Researcher: Which surface does this minibinder cover? Its target is a TY-Chap N-terminal domain-containing protein from an Actinomycetes bacterium.

Target sequence: MESTIFEYLASRKGKQFTIESLSNVYTGIYFQGYSEPGGYITVEAASNISVKPPLDADNRKGLIKIGWEPPSDGLPNFIKFLDLKESENAEIAKLFVETLQDGYKLEIGTFKVEV

Starting binder, 69 residues: DDEEEEEEEALARREYIADMLREARESSGDGDWPPFRIEPSDDPGVLYISAENPEVAREIIEEILRAIL

Co-folded model of the target and the binder:
């Protein structure tokens, strides 16, 4: 167990957000973001750790095609690391909408936003 | 630095975002466009937003990110 993860979480207070897409097809579809020092952000897209019914291979391939890194050791969700000097908020918002439509294959509707 | 202060900060961020989104809606022409709804919750850091148009949803998410980031 690393004491650095506790320090990391404490430094992230008030600098993270969650946007959950509510639909009749899936539960547990969300994006989460964490501001990083130096003008970076880590964004996550929900994986089969939370999504029910589970995403199929076409969904997962779609997320990878969009540019998400698949889940790995210690990182249970799909992930992107973004440099805010190169990625504007509009591009991040576009990524989330494209991921919903082209990755998860969902219609846009209601969001639960946690700030 | 206790739970009460954190909840007050979360509520302030939520209300700031809600106000910014409402102002964007009011300034976008006829005052009824684009169609989206904002619903606060009993949780101080939570908003519910409904938007059927993907371009409206993208703009809303962009504004949320601008407020947080």
């Amino acid at each position: 167990m690393e004491s650095t993860i506790f320090e990391y979480l404490a430094s992230r207070k008030g600098k993270q957000f969650t946007i959950e897409s509510l639909s009749n097809v899936y539960t547990g579809i969300y994006f989460q973001g964490y501001s990083e020092p130096g003008g970076y952000i880590t964004v996550e897209a929900a994986s089969n750790i939370s999504v029910k019914p589970p995403l199929d291979a076409d969904n997962r391939k779609g997320l990878i095609k969009i540019g998400w890194e698949p889940p790995s050791d210690g990182l249970p969700n799909f992930i992107k690391f973004l440099d805010l000097k190169e990625s504007e908020n509009a591009e991040i918002a576009k990524l989330f909408v494209e991921t919903l439509q082209d990755g998860y294959k969902l219609e846009i509707g209601t969001f639960k936003v946690e700030v | 630095d206790d739970e009460e202060e954190e909840e007050e900060e979360a509520l302030a961020r939520r209300e700031y975002i809600a106000d910014m989104l409402r102002e964007a809606r009011e300034s976008s022409g006829d005052g009824d466009w684009p169609p989206f709804r904002i619903e606060p919750s009993d949780d101080p850091g939570v908003l519910y937003i409904s938007a059927e148009n993907p371009e409206v949803a993208r703009e809303i998410i962009e504004e949320i990110l601008r407020a947080i980031l």

Modeller: It covers the edge of the target's C-terminal strand and a hydrophobic patch between that strand and a neighboring helix. The binder's second strand and the loop before it form backbone hydrogen bonds with target Gly109, Phe111, Val113 and Val115. Its second helix lies across target Phe17, Ala93 and Phe111, and its first helix reaches target Val115. All structures and outcomes here are computed, with none of the binders made or tested.

Researcher: What does E6P do? Glu6, in the binder's first helix, rests against target Lys13.

Modeller: This candidate ranks about level with the reference, meaning the best design so far, which remains the starting binder. Pro6 has no lasting target contact, suggesting that the contact with the lysine matters little.

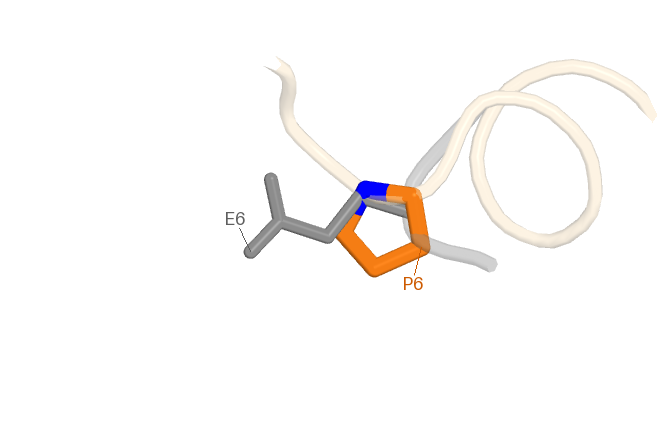
E6P, with the old side chain gray and the new one orange; target residues, blue in close-ups, are too distant to appear. The close-ups each come from a single predicted structure, whose polar contacts are dashed; the text follows the consensus of the predictions, so the two can differ.

Researcher: And E63L? Glu63, in the binder's second helix, makes no regular contact with the target.

Modeller: It ranks better and becomes the reference. Leu63 also stays off the target, though binder Ile68 and Leu69 now reach target Gln16. Leucine may help the helix settle, but the contacts give no direct explanation.

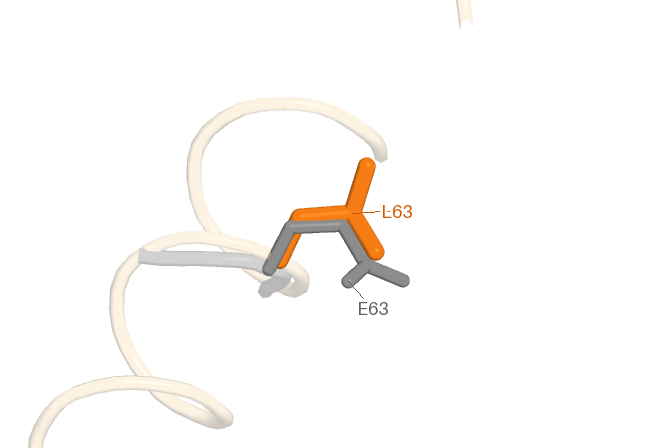
E63L, with no target residue near enough to draw.

Researcher: What about L47M with I49V? Binder Leu47 and Ile49 pair through their backbones with target Val113 and Phe111.

Modeller: The pair is computed to be unfavorable and is dropped. Both hydrogen bonds persist and Met47 adds side-chain contact with target Val113, while the contacts with target Gln16 disappear. Neither change can be singled out.

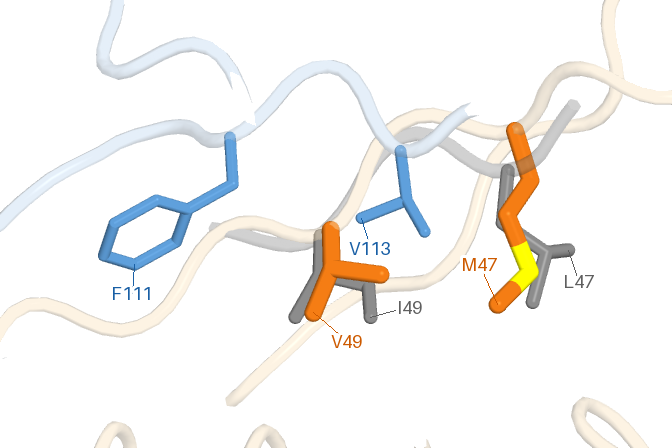
L47M and I49V beside target Phe111 and Val113.

Researcher: How do R14M and I68V fare? Binder Arg14 grazes target Val115, and binder Ile68 meets target Gln16, Phe17 and Val115.

Modeller: They rank lower, so the reference stays. Met14 leans on target Val115 and Val68 keeps target Phe17 and Val115, but the binder's tail leaves target Gln16. The shorter valine may fill this hydrophobic spot less well, although Met14 could also be responsible.

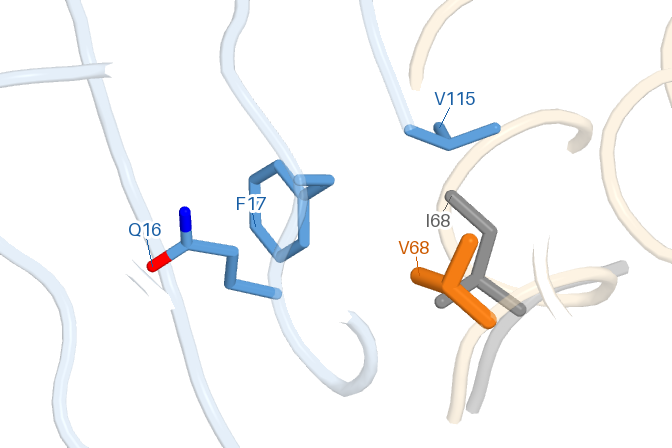
I68V with target Gln16, Phe17 and Val115.

Researcher: What of E7A with A51V? Binder Glu7 has no stable target partner, and binder Ala51 makes a backbone hydrogen bond to target Gly109.

Modeller: The candidate is predicted to bind more tightly, and both changes are carried forward. Val51 keeps the bond and reaches the ring of target Phe111. Covering more of that ring is a plausible reason, though Ala7, which suits a helix, may contribute.

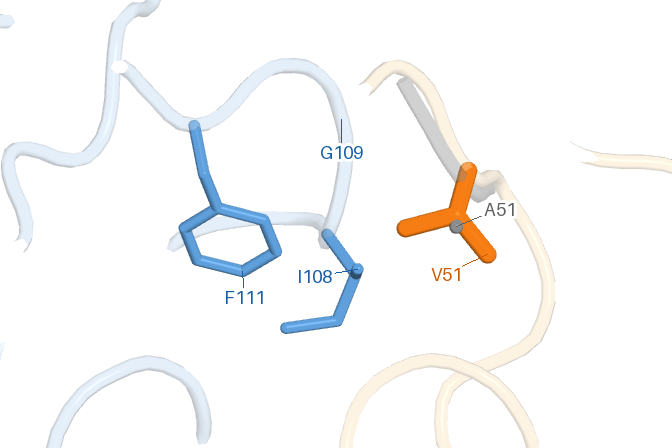
A51V near target Ile108, Gly109 and Phe111.

Researcher: And R13I with G45D? Both binder positions hydrogen-bond to the backbone of target Val115, and Arg13 also lies against it.

Modeller: This ranks far worse and is discarded. Asp45 keeps its backbone bond, but binder Ile13 and Ile17 no longer hold target Val115, and binder Ile68 leaves target Gln16. Removing a positive charge and adding a negative one near the target's acidic end may loosen the first helix's hold.

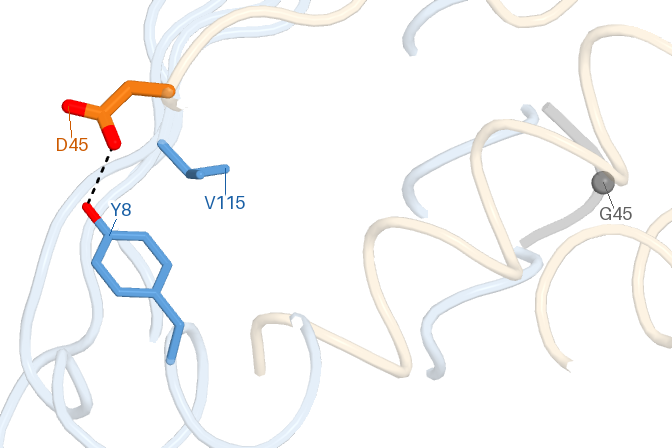
G45D with target Tyr8 and Val115.

Researcher: What happens with R66A? Binder Arg66 only brushes target Asn89.

Modeller: The ranking is essentially unchanged, and the reference stands. Ala66 brushes the same residue, so the long side chain seems dispensable. Binder Ile68 loses target Gln16 at no evident cost.

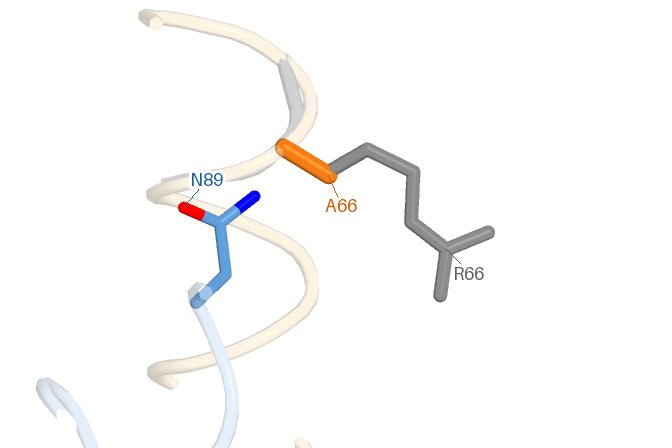
R66A beside target Asn89.

Researcher: How about I49V with V51F? Binder Ile49 pairs with the backbone of target Phe111, while binder Val51 touches that residue and bonds to target Gly109.

Modeller: Together they are computed to be favorable, giving a new reference. Both backbone bonds remain, and Phe51 spreads over target Ile108, Gly109 and Phe111. Binder Ile60 gains target Phe111 and binder Ile61 gains target Phe96, while binder Arg13 loses its hydrogen bond and binder Pro54 leaves target Gln101. The ring probably covers the hydrophobic patch more fully, perhaps with the smaller Val49 making room.

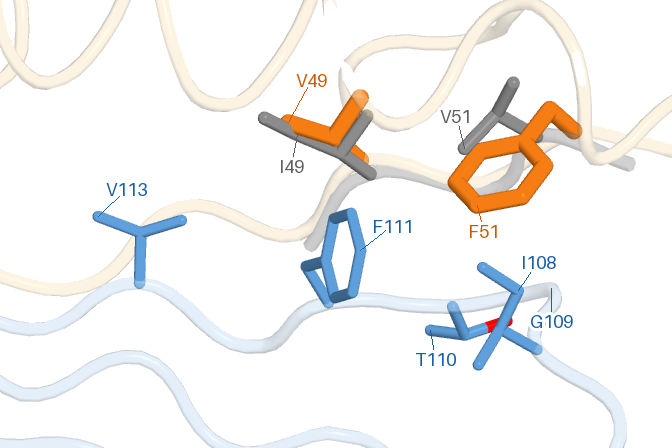
V51F and I49V against target Ile108, Gly109, Thr110, Phe111 and Val113.

Researcher: What do P54R and I64R do? Binder Pro54 sits on target Ile108, and binder Ile64 on target Val113.

Modeller: The candidate ranks far lower and is set aside. It has no reliable predicted placement, so its contacts cannot be read. Burying a charged arginine among nonpolar side chains is generally costly, which could apply at either position.

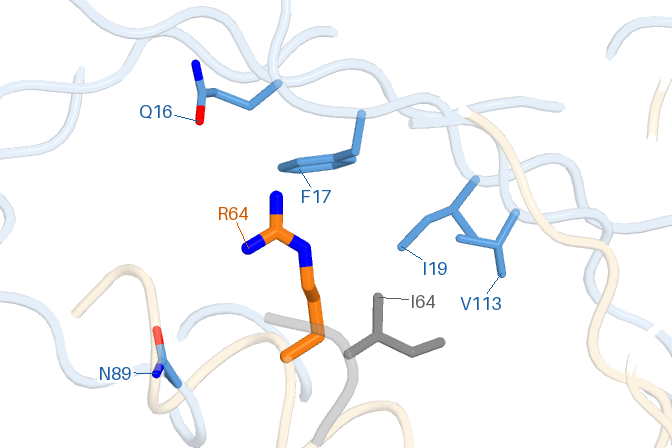
I64R, overlaid on the reference's pose, among target Gln16, Phe17, Ile19, Asn89 and Val113.

Researcher: And F51V with R66A? Binder Phe51 covers target Ile108, Gly109 and Phe111, while binder Arg66 skims target Asn89.

Modeller: It is predicted to bind more weakly, so neither change is kept. Val51 retains the backbone bond, but its side chain reaches only target Phe111, which binder Ile60 now leaves. Binder Arg13 regains its hydrogen bond and binder Pro54 returns to target Gln101. Since R66A alone is neutral in an earlier reference, losing the ring is the likely cost.

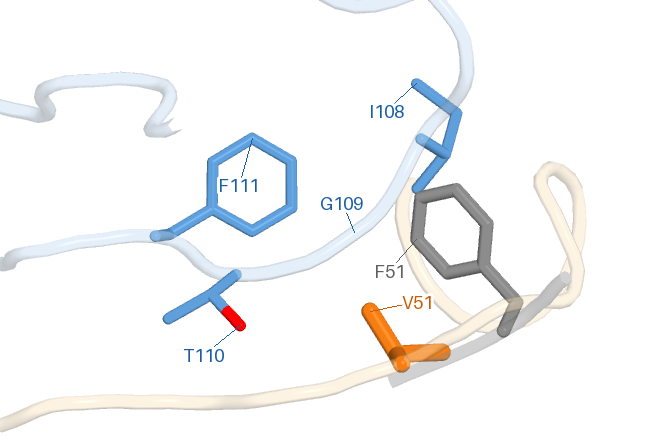
F51V with target Ile108, Gly109, Thr110 and Phe111.

Researcher: What about E52R? Glu52 lies in a binder loop, without a consistent target contact.

Modeller: It is computed to be strongly unfavorable, and Glu52 stays. Arg52 finds no partner either, yet the binder shifts, gaining target Phe6, Tyr8 and Gln101. Its first helix leaves target Val115, and its Ala57 leaves target Phe111. Reversing the charge may disturb the loop or the overall electrostatics, but local contacts do not explain it.

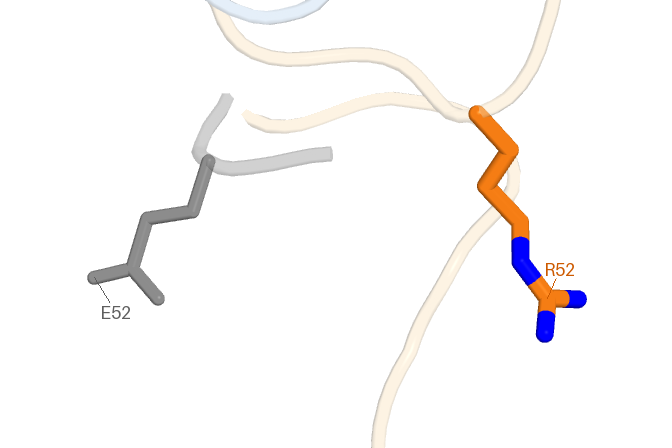
E52R, with the old binder overlaid on the new pose and no target residue in range.

Researcher: How does A10E with V49L compare? Binder Ala10 just reaches target Val115, and binder Val49 pairs with target Phe111.

Modeller: It ranks far worse and is not kept. Glu10 has no settled contact, while Leu49 keeps the backbone bond and touches target Val113. Binder Phe51 stops resting on target Ile108 and Gly109, and binder Ala57 loses target Phe111. Leucine's different shape may displace the Phe51 ring, though the new charge could also hurt.

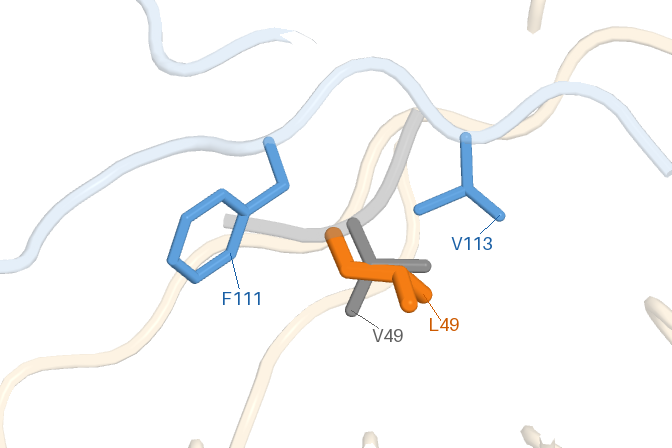
V49L beside target Phe111 and Val113.

Researcher: And R14F with V46F? Binder Arg14 is marginally in contact with target Val115, and binder Val46 lies against target Lys112 and Glu114.

Modeller: This candidate is predicted to bind much more weakly, leaving the reference in place. Phe46 meets the same charged pair, and Phe14 has no firm contact. Binder Arg13 now bonds to target Tyr8 but comes close to target Arg12, and binder Pro54 loses target Ile108. Charge repulsion and poorly buried rings are both possible causes.

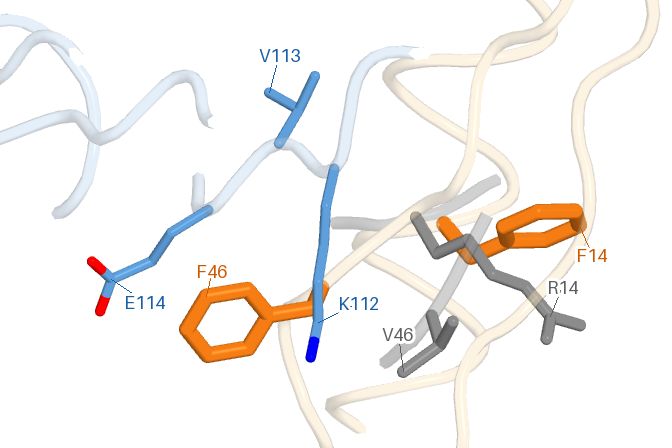
V46F and R14F with target Lys112, Val113 and Glu114.

Researcher: What comes of A57L with L69F? Binder Ala57 touches target Phe111, and binder Leu69 touches target Ile41.

Modeller: They rank lower and are dropped. Leu57 adds target Val97, and Phe69 adds target Lys15, Phe17, Tyr34, Ser35 and Leu84. Despite these and other gains, binder Phe51, Arg58 and Ile60 lose their packing against target Gly109, Lys94 and Phe111, respectively. The extra bulk may disturb the central fit.

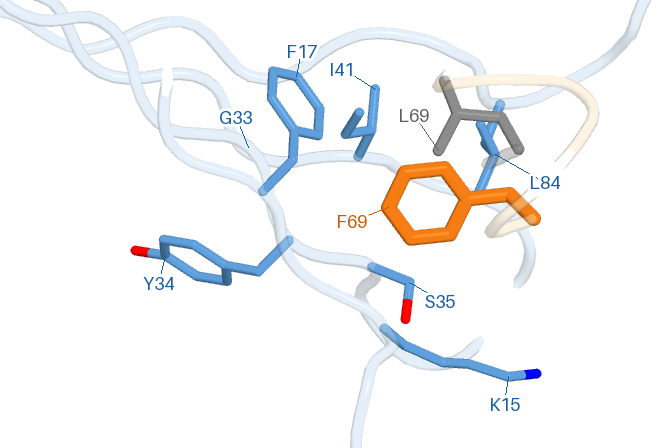
L69F among target Lys15, Phe17, Tyr34, Ser35, Ile41 and Leu84.

Researcher: What does R58E do? Binder Arg58 lies along target Ala93 and Lys94.

Modeller: It ranks about the same and is not adopted. Glu58 touches target Lys94 and Val97. An opposite charge beside the lysine brings no clear gain, perhaps because water screens it.

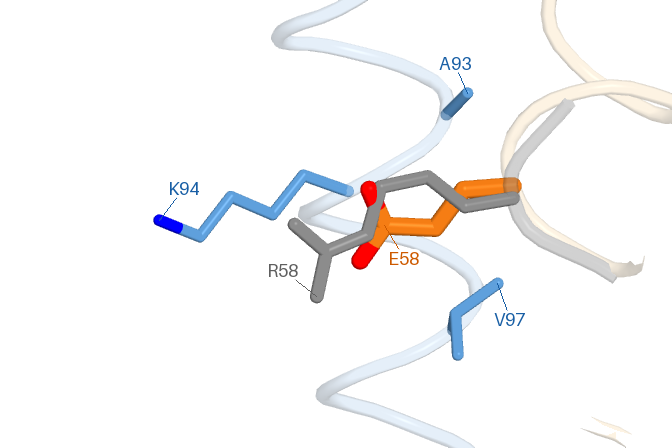
R58E near target Ala93, Lys94 and Val97.

Researcher: And G45A with E62Q? Binder Gly45 bonds to the backbone of target Val115, and binder Glu62 rests on target Asn89 and Ala90.

Modeller: The pair is computed to be roughly neutral, so the reference holds. Both new residues preserve those contacts, suggesting that neither the glycine nor the charge is essential.

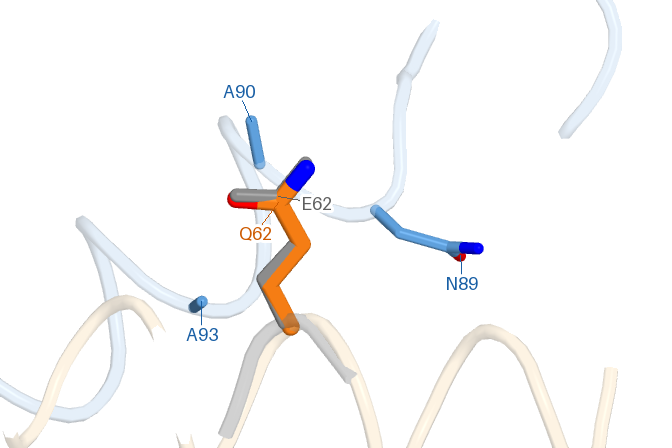
E62Q with target Asn89, Ala90 and Ala93.

Researcher: How about I17Q with E62F? Binder Ile17 contacts target Val115, and binder Glu62 again has target Asn89 and Ala90.

Modeller: That ranks far lower and is discarded. Phe62 keeps the same neighbors, but the binder shifts: its Gln17 and Arg13 lose target Val115, its Pro54 leaves target Ile108, and its Leu47 meets target Leu9. Losing a hydrophobic partner for the terminal valine is a plausible cause, though Phe62 may share responsibility.

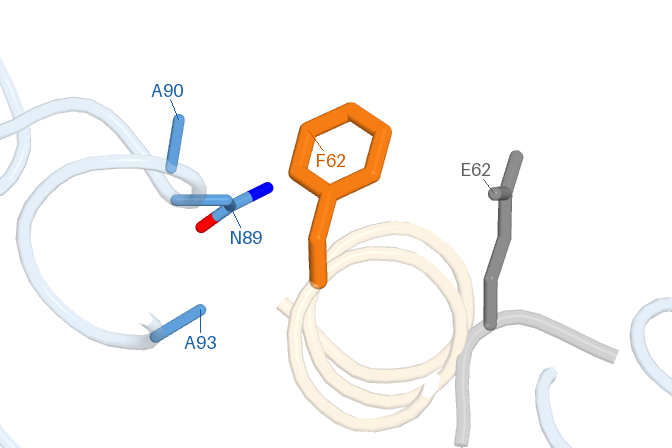
E62F beside target Asn89, Ala90 and Ala93.

Researcher: What happens with I61M? Binder Ile61 sits against target Ala93, Phe96 and Phe111.

Modeller: It is predicted to bind about as tightly, and Ile61 stays. Met61 keeps those partners and adds target Ile19, while nearby binder residues trade some contacts for others. The site seems to accept either hydrophobic shape.

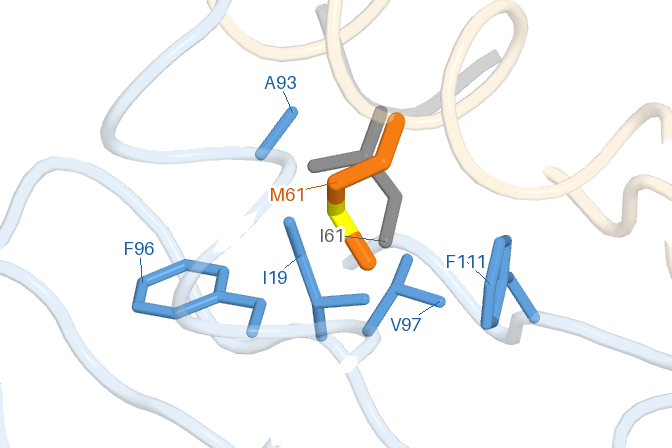
I61M among target Ile19, Ala93, Phe96, Val97 and Phe111.

Researcher: Which design is best overall?

Modeller: The one carrying E7A, I49V, A51F and E63L. It ranks far better than the start, and its interface is predicted with confidence.

Final binder: DDEEEEAEEALARREYIADMLREARESSGDGDWPPFRIEPSDDPGVLYVSFENPEVAREIIELILRAIL

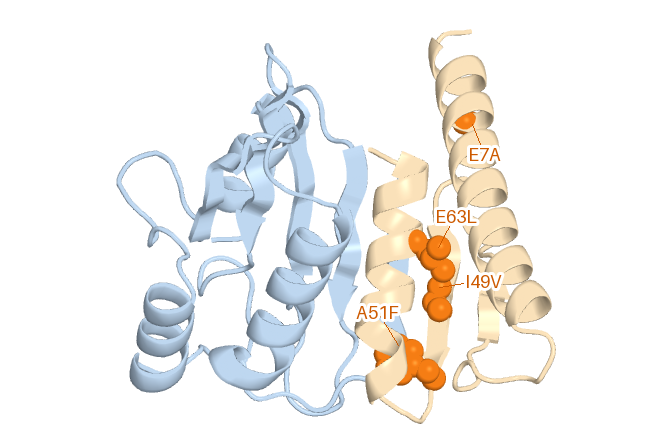
The whole final complex, with the target pale blue, the binder pale orange and side chains that differ from the start as orange spheres.

Researcher: So what does this target want from a binder?

Modeller: The predictions favor a strand paired with the target's edge through binder positions 45, 47, 49 and 51, with hydrophobic side chains covering the adjoining patch. The clearest preference is phenylalanine at 51, over target Ile108 and Phe111, accompanied by a compact valine at 49. Nonpolar residues at binder positions 57, 60, 61, 64, 65 and 68 carry the second helix's contact, while binder Arg13 and Ile17 hold target Val115. Binder positions 58, 62 and 66 tolerate losing their original charge.

The predictions disfavor arginine at binder position 52, even without direct contact. Other warnings come from paired changes and are less certain: arginine at 54 or 64, aspartate at 45, leucine at 49, added bulk at 46, 57 or 69, and changes that pull the first helix off target Val115. Extra contact at the rim does not appear to repay a poorer fit around target Phe111.